# Side-chain replacements in a minibinder against a zinc D-Ala-D-Ala carboxypeptidase

The target is a zinc D-Ala-D-Ala carboxypeptidase from Clostridia.

Target sequence: MVHPELLRKLEALRNVVGAPVYITSGYRCADHNKACGGVENSYHTFGMAADIYSDEKNVYELAEIAENVGFDGIGIYPGQGFVHVDVRGYQARWEG

Starting binder sequence: QRYKKMTKEEMIKILEDDPEKLAKLKEIIDKYGDKYELVLRKNRISGNWVVLIFKNGILVGFMRV

A model of the two together, with the target as the first chain:
């Protein structure tokens, strides 16, 4: 079940990016030594988080857009090439 | 995050000590201020000052100053 607020903010992010935004999950979480732990993984389980990337925006540009859209949790994973976004109800910012 | 409306004067005061950014802010206000709600924020990820552009409570774009 995906949280409606997550969907609304993902749609807003996609509209601002103006190009496809891809969701990557599961596989990267299982195969990356740092992407699969802690509180961020719990939000994925609850349908409140997504790991995203774009062919048109690098992870830092995408994270800036996510901040402007108003995602609560934003984590940048430059080595894995994605940004974690979530709707946890309080702000969190990190780089992994 | 929820949109909070800002007046032109509030935005100008934030950038009053930076003439280049203030000039760009004024251009954005002139172009979008009549039809959109504008919010000036410092983006904590990039460190850029940005003007968020809303229509009917929905973010439709932003511009860096």
């Amino acid at each position: 079940m995906v949280h409606p607020e997550l969907l609304r903010k993902l749609e807003a992010l996609r509209n601002v990016v103006g190009a496809p935004v891809y969701i990557t999950s599961g596989y990267r979480c299982a195969d990356h030594n740092k992407a699969c732990g802690g509180v961020e993984n719990s939000y994925h389980t609850f349908g409140m988080a997504a790991d995203i990337y774009s062919d048109e925006k690098n992870v830092y540009e995408l994270a800036e857009i996510a901040e402007n859209v108003g995602f609560d949790g934003i984590g940048i994973y430059p080595g894995q090439g994605f940004v974690h976004v979530d709707v946890r109800g309080y702000q969190a910012r990190w780089e992994g | 995050q929820r949109y909070k409306k800002m007046t032109k004067e509030e935005m100008i005061k934030i950038l009053e000590d930076d003439p280049e950014k203030l000039a760009k802010l004024k251009e954005i206000i002139d172009k979008y201020g009549d039809k959109y709600e504008l919010v000036l924020r410092k983006n904590r990820i990039s460190g850029n000052w940005v003007v968020l552009i809303f229509k009917n409570g929905i973010l439709v774009g932003f511009m860096r100053v």

All structures and binding effects described here are computed estimates that await experimental confirmation.

## The surface around target Glu64 and Asn68

In candidate 1, if the binder's valine 50 is changed to threonine and leucine 59 to histidine, it is predicted to bind far worse than the starting design, which remains the template. Val50, on the binder's second strand, grazes target Glu64 and Asn68, while Leu59, on the third, rests against target Val16, Asn68 and Val69. Both positions become more polar, but no reliable complex emerges to show which matters.

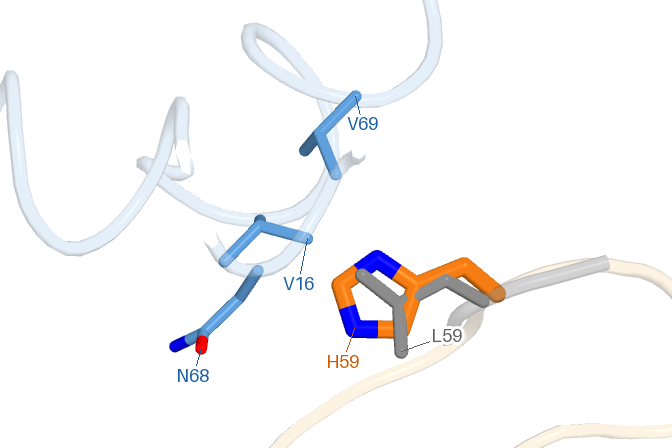
Leucine 59 to histidine, overlaid on the template's pose, with the old side chain gray, the new one orange and target Val16, Asn68 and Val69 blue. Here and below, any dashes link polar atoms that lie close in one sampled model; the discussion ignores those that don't recur across predictions.

Candidate 2 makes two changes to the binder: asparagine 43 to glutamine and leucine 52 to histidine. The predicted outcome is a decline, and the template stands. Asn43, on the first strand, hydrogen-bonds to the target's Glu64 backbone and to Asn68, which the binder's second-strand Leu52 also touches. A longer amide and a polar ring may fit poorly here, although the candidate's placement is uncertain.

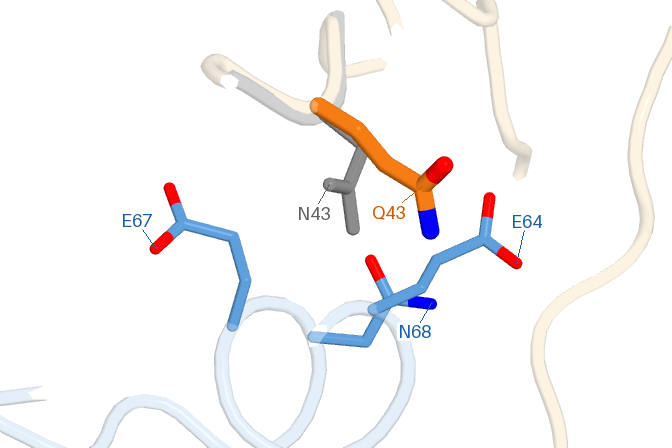
Asparagine 43 to glutamine, overlaid on the template's pose beside target Glu64, Glu67 and Asn68.

In candidate 3, changing tyrosine 3 to isoleucine and arginine 44 to histidine is expected to improve binding. Binder position 3 has no steady contact before or after. In the binder's loop, Arg44's hydrogen bond to target Gln91 gives way to one from the His44 backbone to target Glu67, and neighboring Ile45 gains contact with target Glu64. The loop may sit better against the target helix, though neither replacement is tested alone. Both enter the template.

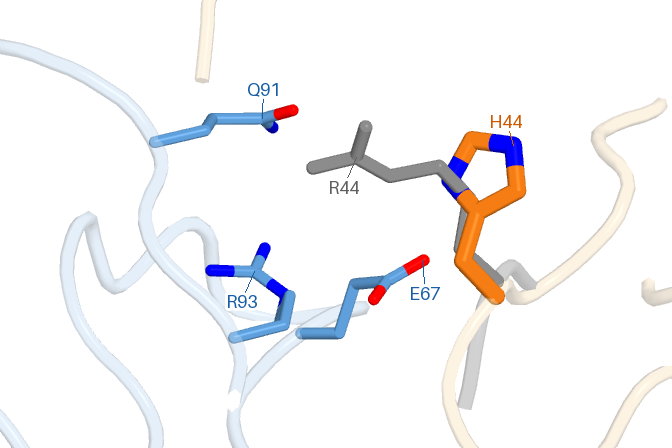
Arginine 44 to histidine, with target Glu67, Gln91 and Arg93.

Candidate 4, asparagine 43 to leucine with arginine 64 to tyrosine, is likely a large setback and is not kept. No dependable pose is found. A leucine side chain cannot form Asn43's hydrogen bonds, and tyrosine lacks the charge for the salt bridge between the binder's third-strand Arg64 and target Glu64. Either loss could account for the result.

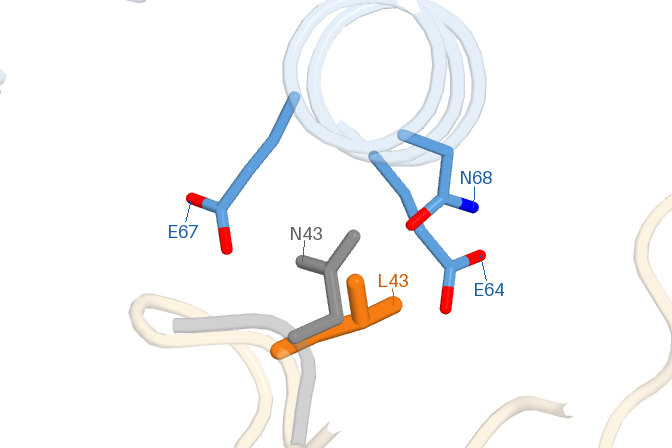
Asparagine 43 to leucine, overlaid on the template's pose beside target Glu64, Glu67 and Asn68.

In candidate 5, changing valine 50 to threonine and arginine 64 to glutamine yields a binder predicted to grip less firmly than the template, which is retained. Thr50 stays marginal, and neutral Gln64 only brushes target Glu64. The binder's loop gains some contacts, but its Ile45, Leu52 and Phe62 lose touch with target Glu67, Asn68 and Ile65, respectively. The missing salt bridge plausibly contributes.

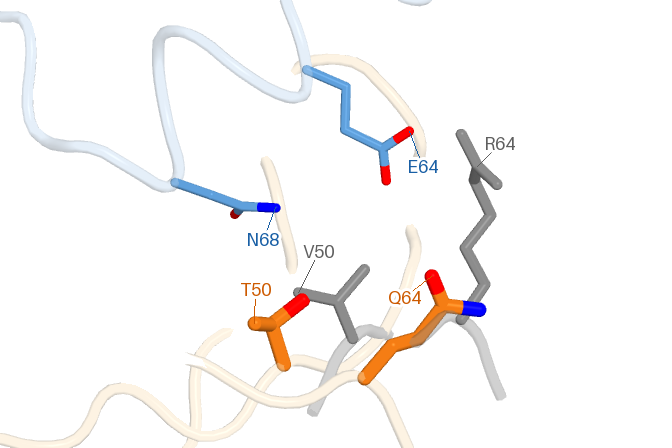
Valine 50 to threonine and arginine 64 to glutamine, with target Glu64 and Asn68.

In candidate 6, if asparagine 43 is changed to serine, phenylalanine 62 to serine and arginine 64 to proline, the binder is predicted to bind far worse. Both serines find hydrogen bonds, Ser43 to target Glu64 and Glu67 and Ser62 to target Asn68. These apparently cannot make up for the lost salt bridge and the aromatic ring that covered target Val16, Ile65 and Asn68. Proline may also distort the third strand. The template is unchanged.

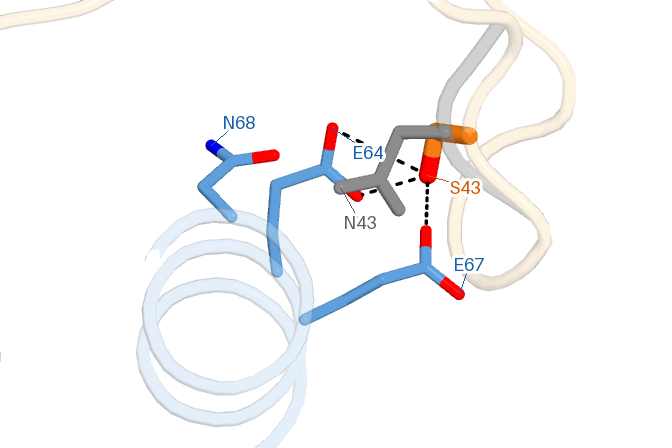
Asparagine 43 to serine, with target Glu64, Glu67 and Asn68.

Candidate 7 alters the binder's second strand: glycine 47 to aspartate and leucine 52 to asparagine. The computed outcome is a decline, so neither is kept. Position 47 has no steady contact in either form, while Asn52 trades packing against target Asn68 for a hydrogen bond to its backbone. Binder Arg41 engages target Glu67, but binder Asn48 loses its bond to target Glu64. The new polar contacts may not repay what is lost.

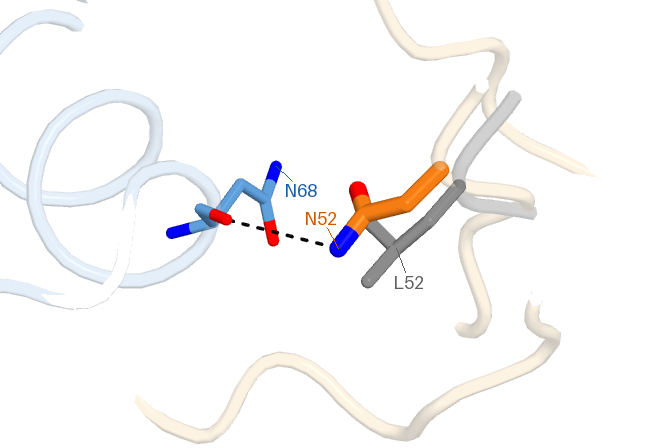
Leucine 52 to asparagine, with target Asn68.

## The patch around target Ile74 and the flanking contacts

In candidate 8, changing isoleucine 45 to lysine and asparagine 48 to glutamate is expected to weaken binding greatly. The template stays, and the candidate cannot be placed reliably. The binder's loop residue Ile45 lies against target Ala63, Glu64, Glu67 and Ile74, so lysine would bring charge to a partly nonpolar patch. On the second strand, Glu48 could repel target Glu64, the hydrogen-bond partner of Asn48.

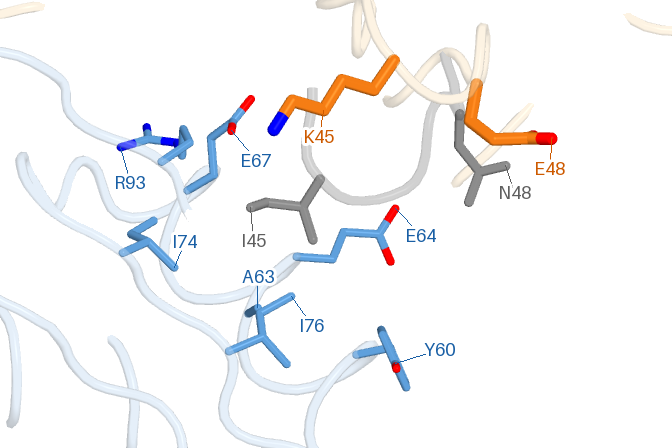
Isoleucine 45 to lysine and asparagine 48 to glutamate, overlaid on the template's pose near target Ala63, Glu64, Glu67 and Ile74.

Candidate 9, isoleucine 45 to tryptophan with leucine 52 to glutamate, is likely a setback and is dropped. Trp45 reaches further, to target Ile76 and Arg93, and hydrogen-bonds to the target's Glu67 and Ala63 backbone. However, the pose shifts, Glu52 makes no steady contact, and binder Phe62 leaves target Ile65. The cost could come from the bulky ring, from an acid replacing leucine near an acidic helix, or from both.

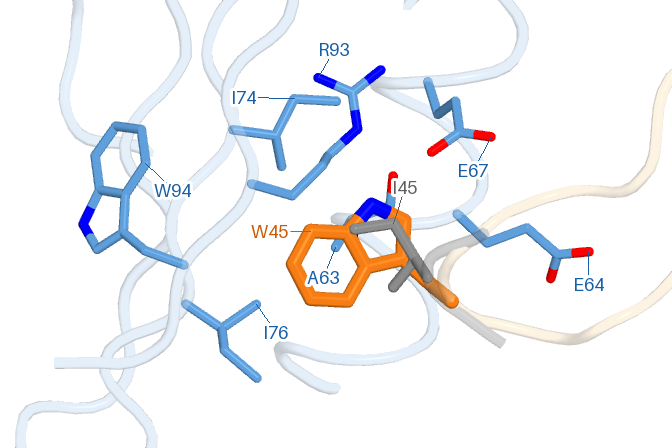
Isoleucine 45 to tryptophan, with target Ala63, Glu67, Ile74, Ile76 and Arg93.

In candidate 10, changing glutamine 1 to valine and leucine 52 to asparagine yields a binder predicted to grip far less firmly than the template. It has no trustworthy pose and is set aside. Gln1, at the binder's amino terminus, only skims target Lys9. Asn52 recurs from candidate 7, suggesting that leucine's packing against target Asn68 matters, but the contacts do not explain the larger drop here.

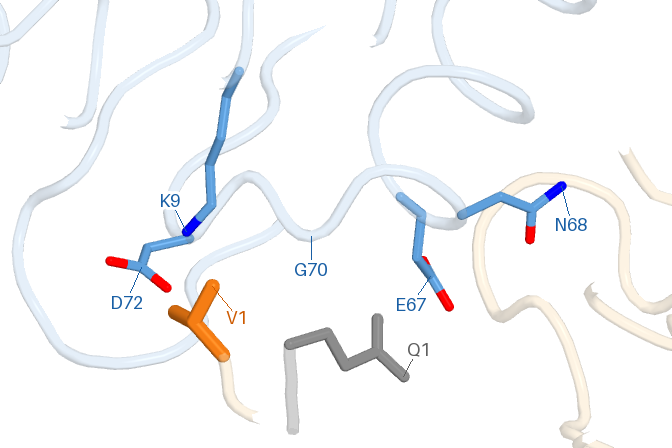
Glutamine 1 to valine, with target Lys9, Gly70 and Asp72.

In candidate 11, if isoleucine 45 is changed to glutamate and arginine 64 to leucine, the binder is expected to bind far worse. The pair removes the salt bridge to target Glu64 and would put a carboxylate near that residue and target Glu67. Charge repulsion is a reasonable inference, although no convincing complex is available to support it. Neither replacement is kept.

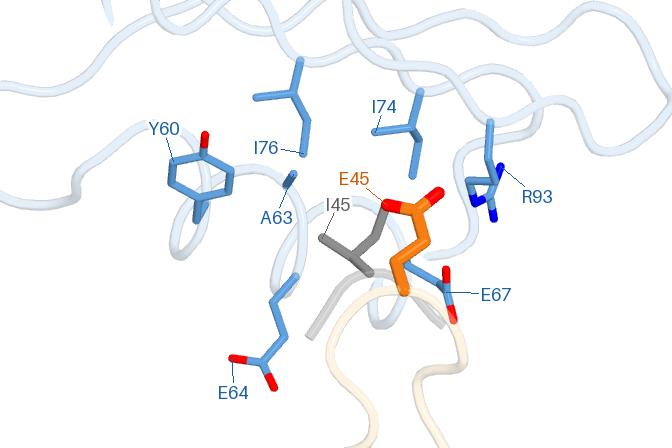
Isoleucine 45 to glutamate, overlaid on the template's pose near target Ala63, Glu64, Glu67 and Ile74.

Candidate 12 makes three changes: serine 46 to glutamine, leucine 59 to threonine and phenylalanine 62 to isoleucine. The predicted outcome is a steep decline, leaving the template in place. The binder's small loop residue Ser46 hydrogen-bonds to target Glu64, while its Leu59 and Phe62 together cover target Val16, Ile65, Asn68 and Val69. Crowding in the loop or reduced coverage could be responsible, but the pose is unresolved and the effects cannot be separated.

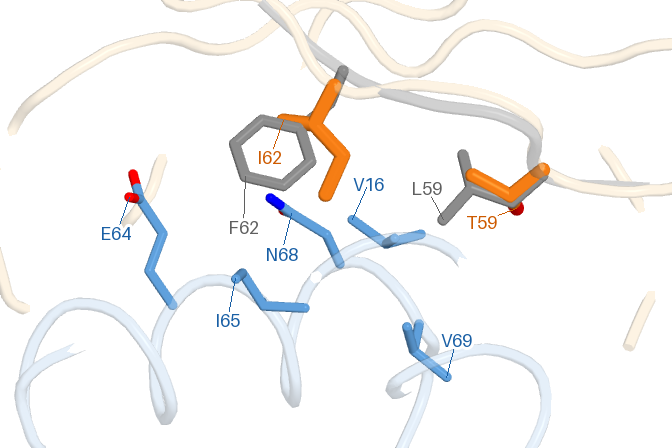
Phenylalanine 62 to isoleucine and leucine 59 to threonine, overlaid on the template's pose near target Val16, Ile65, Asn68 and Val69.

In candidate 13, changing asparagine 43 to arginine and isoleucine 45 to tyrosine is expected to weaken binding. Tyr45 extends to target Ile76 and Arg93 and hydrogen-bonds to the target backbone at Ile74 and Trp94. Arg43 still lies against target Glu64 and Glu67 but lacks asparagine's hydrogen bonds, and binder Leu52 and Phe62 lose target Asn68 and Ile65, respectively. These losses seem to outweigh the gains, and the template stands.

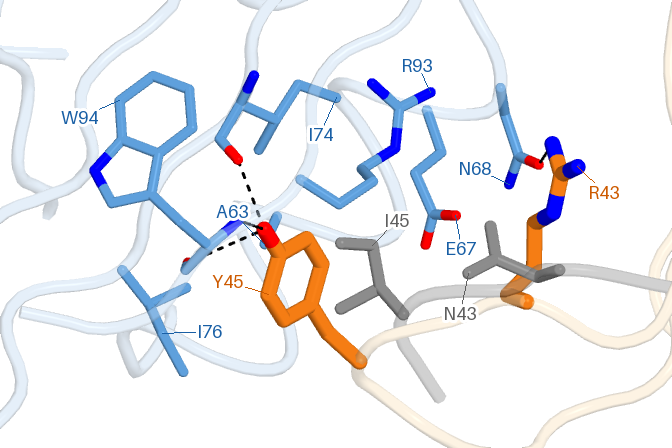
Isoleucine 45 to tyrosine and asparagine 43 to arginine, with target Glu67, Asn68, Ile74, Arg93 and Trp94.

## The binder's amino terminus, strands and loop

Candidate 14, combining arginine 2 to asparagine, isoleucine 3 to tyrosine and leucine 40 to valine, is likely an improvement and becomes the template. It restores the original Tyr3. Neither the two positions in the amino-terminal loop nor position 40 on the first strand touches the target steadily before or after, so the contacts do not explain the gain.

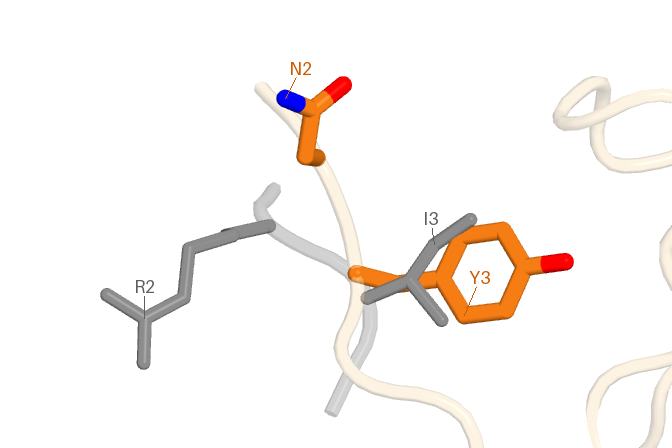
Arginine 2 to asparagine and isoleucine 3 to tyrosine, with no target residue near enough to draw.

In candidate 15, changing serine 46 to aspartate, valine 60 to threonine and arginine 64 to glutamate yields a binder predicted to grip far less firmly than the template. It has no settled pose and is discarded. Val60, on the third strand, only grazes target Val16, whereas binder Ser46 and Arg64 both engage target Glu64. Making those two acidic probably turns attraction into repulsion.

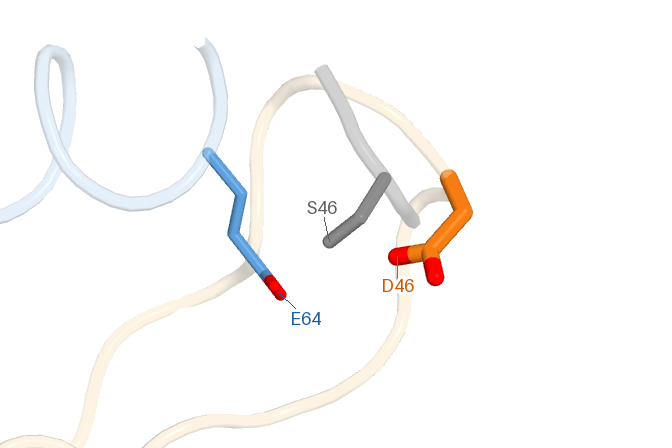
Serine 46 to aspartate, overlaid on the template's pose beside target Glu64.

In candidate 16, if phenylalanine 54 is changed to leucine and leucine 59 to threonine, the binder is predicted to bind far better. Both enter the template. Position 54, on the second strand, has no steady target contact either way. Thr59 gives up target Val16 but stays against target Asn68 and Val69, adding a hydrogen bond to the Asn68 backbone. Binder Gln1 gains hydrogen bonds to target Gly70 and Asp72, and binder Asn2 to target Lys9.

Threonine's methyl and hydroxyl may suit a site where nonpolar surface meets exposed backbone, although Leu54 could share the credit. Threonine also appears in candidate 12, whose decline may therefore reflect its other replacements or the earlier template.

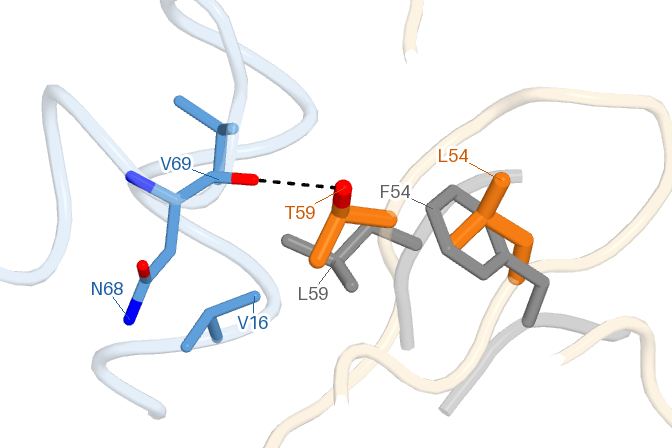
Leucine 59 to threonine and phenylalanine 54 to leucine, with target Val16, Asn68 and Val69.

Candidate 17 makes two changes: arginine 41 to glutamine and glycine 61 to arginine. The computed outcome is a sharp decline, and neither is kept. In the template, first-strand Arg41 forms a salt bridge with target Glu67, which glutamine cannot reproduce. Third-strand Gly61 just reaches target Val16, where a long, charged side chain may not fit. Without a reliable pose, both explanations are tentative.

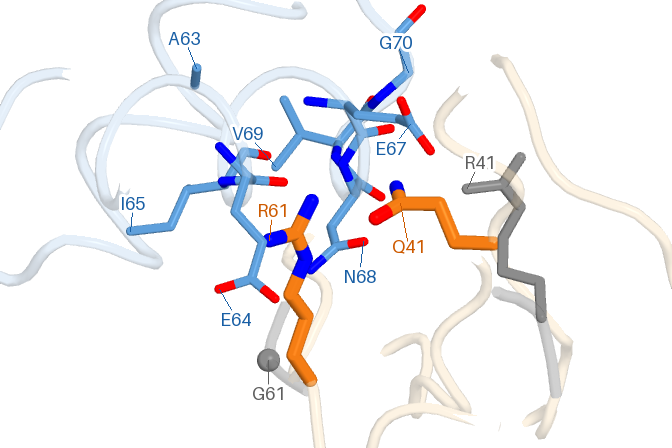
Glycine 61 to arginine and arginine 41 to glutamine, overlaid on the template's pose near target Glu64, Glu67, Asn68 and Val69.

In candidate 18, changing isoleucine 45 to glutamate and leucine 52 to methionine is expected to weaken binding greatly, so the template is retained. No clear binding arrangement emerges. Methionine keeps a nonpolar side chain opposite target Asn68, whereas glutamate would put charge where Ile45 meets target Ala63, Glu64, Ile74 and Ile76. Glu45, shared with candidate 11, is the likelier cause, though it is never tested alone.

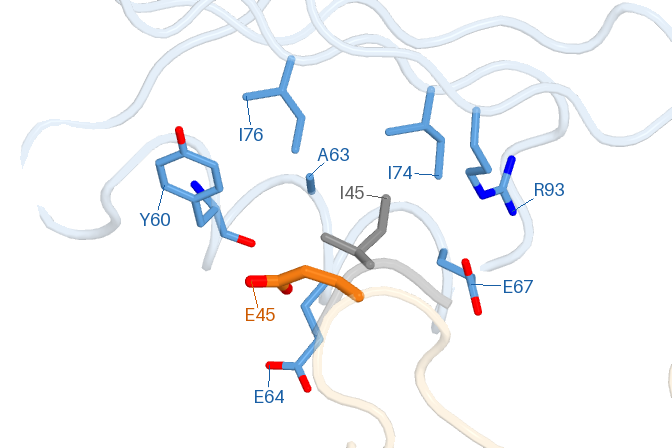
Isoleucine 45 to glutamate, overlaid on the template's pose near target Ala63, Glu64, Ile74 and Ile76.

## The whole interface

The best design overall is candidate 16, which has a confidently modelled interface and is predicted to bind far better than the starting binder. It carries arginine 2 to asparagine, leucine 40 to valine, arginine 44 to histidine, phenylalanine 54 to leucine and leucine 59 to threonine.

Final binder sequence: QNYKKMTKEEMIKILEDDPEKLAKLKEIIDKYGDKYELVVRKNHISGNWVVLILKNGITVGFMRV

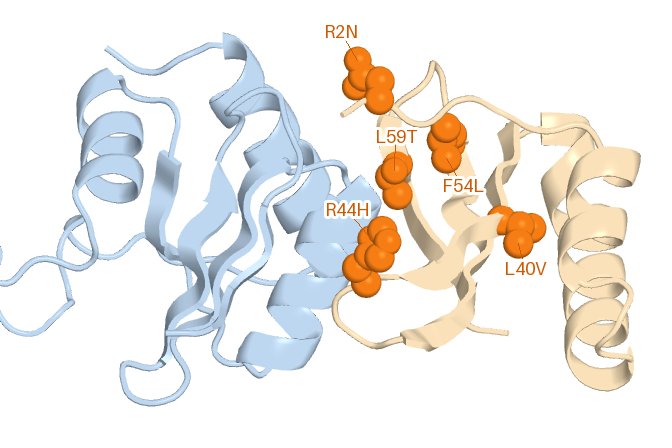
The final complex, with the target pale blue, the binder pale orange and side chains that differ from the start as orange spheres.

The predictions favor a binder that meets the target helix bearing Glu64, Glu67 and Asn68 with hydrogen-bond donors and well-placed positive charge. Binder Arg64 and Arg41 pair with target Glu64 and Glu67, respectively. The binder's compact polar residues Asn43, Ser46 and Asn48 gather around target Glu64, and its His44 bonds to target Glu67 and Gln91.

Around these, the favored binder has a medium-sized aliphatic residue, Ile45, against target Ala63, Ile74 and Ile76. It keeps nonpolar Leu52 against target Asn68 and aromatic Phe62 over target Val16 and Ile65. Its small, hydroxyl-bearing Thr59 meets the end of the target helix, and its amino terminus reaches target Lys9, Gly70 and Asp72.

Because replacements are always combined, preferences at single positions remain inferences. The predictions disfavor acids at binder positions 45, 46, 48 and 64, lysine at 45, loss of either salt-bridging arginine, and the replacements tried for Asn43, Leu52 and Phe62. They also give no support to larger rings at position 45 or extra hydrogen bonds when these come at the expense of the established contacts along the target helix.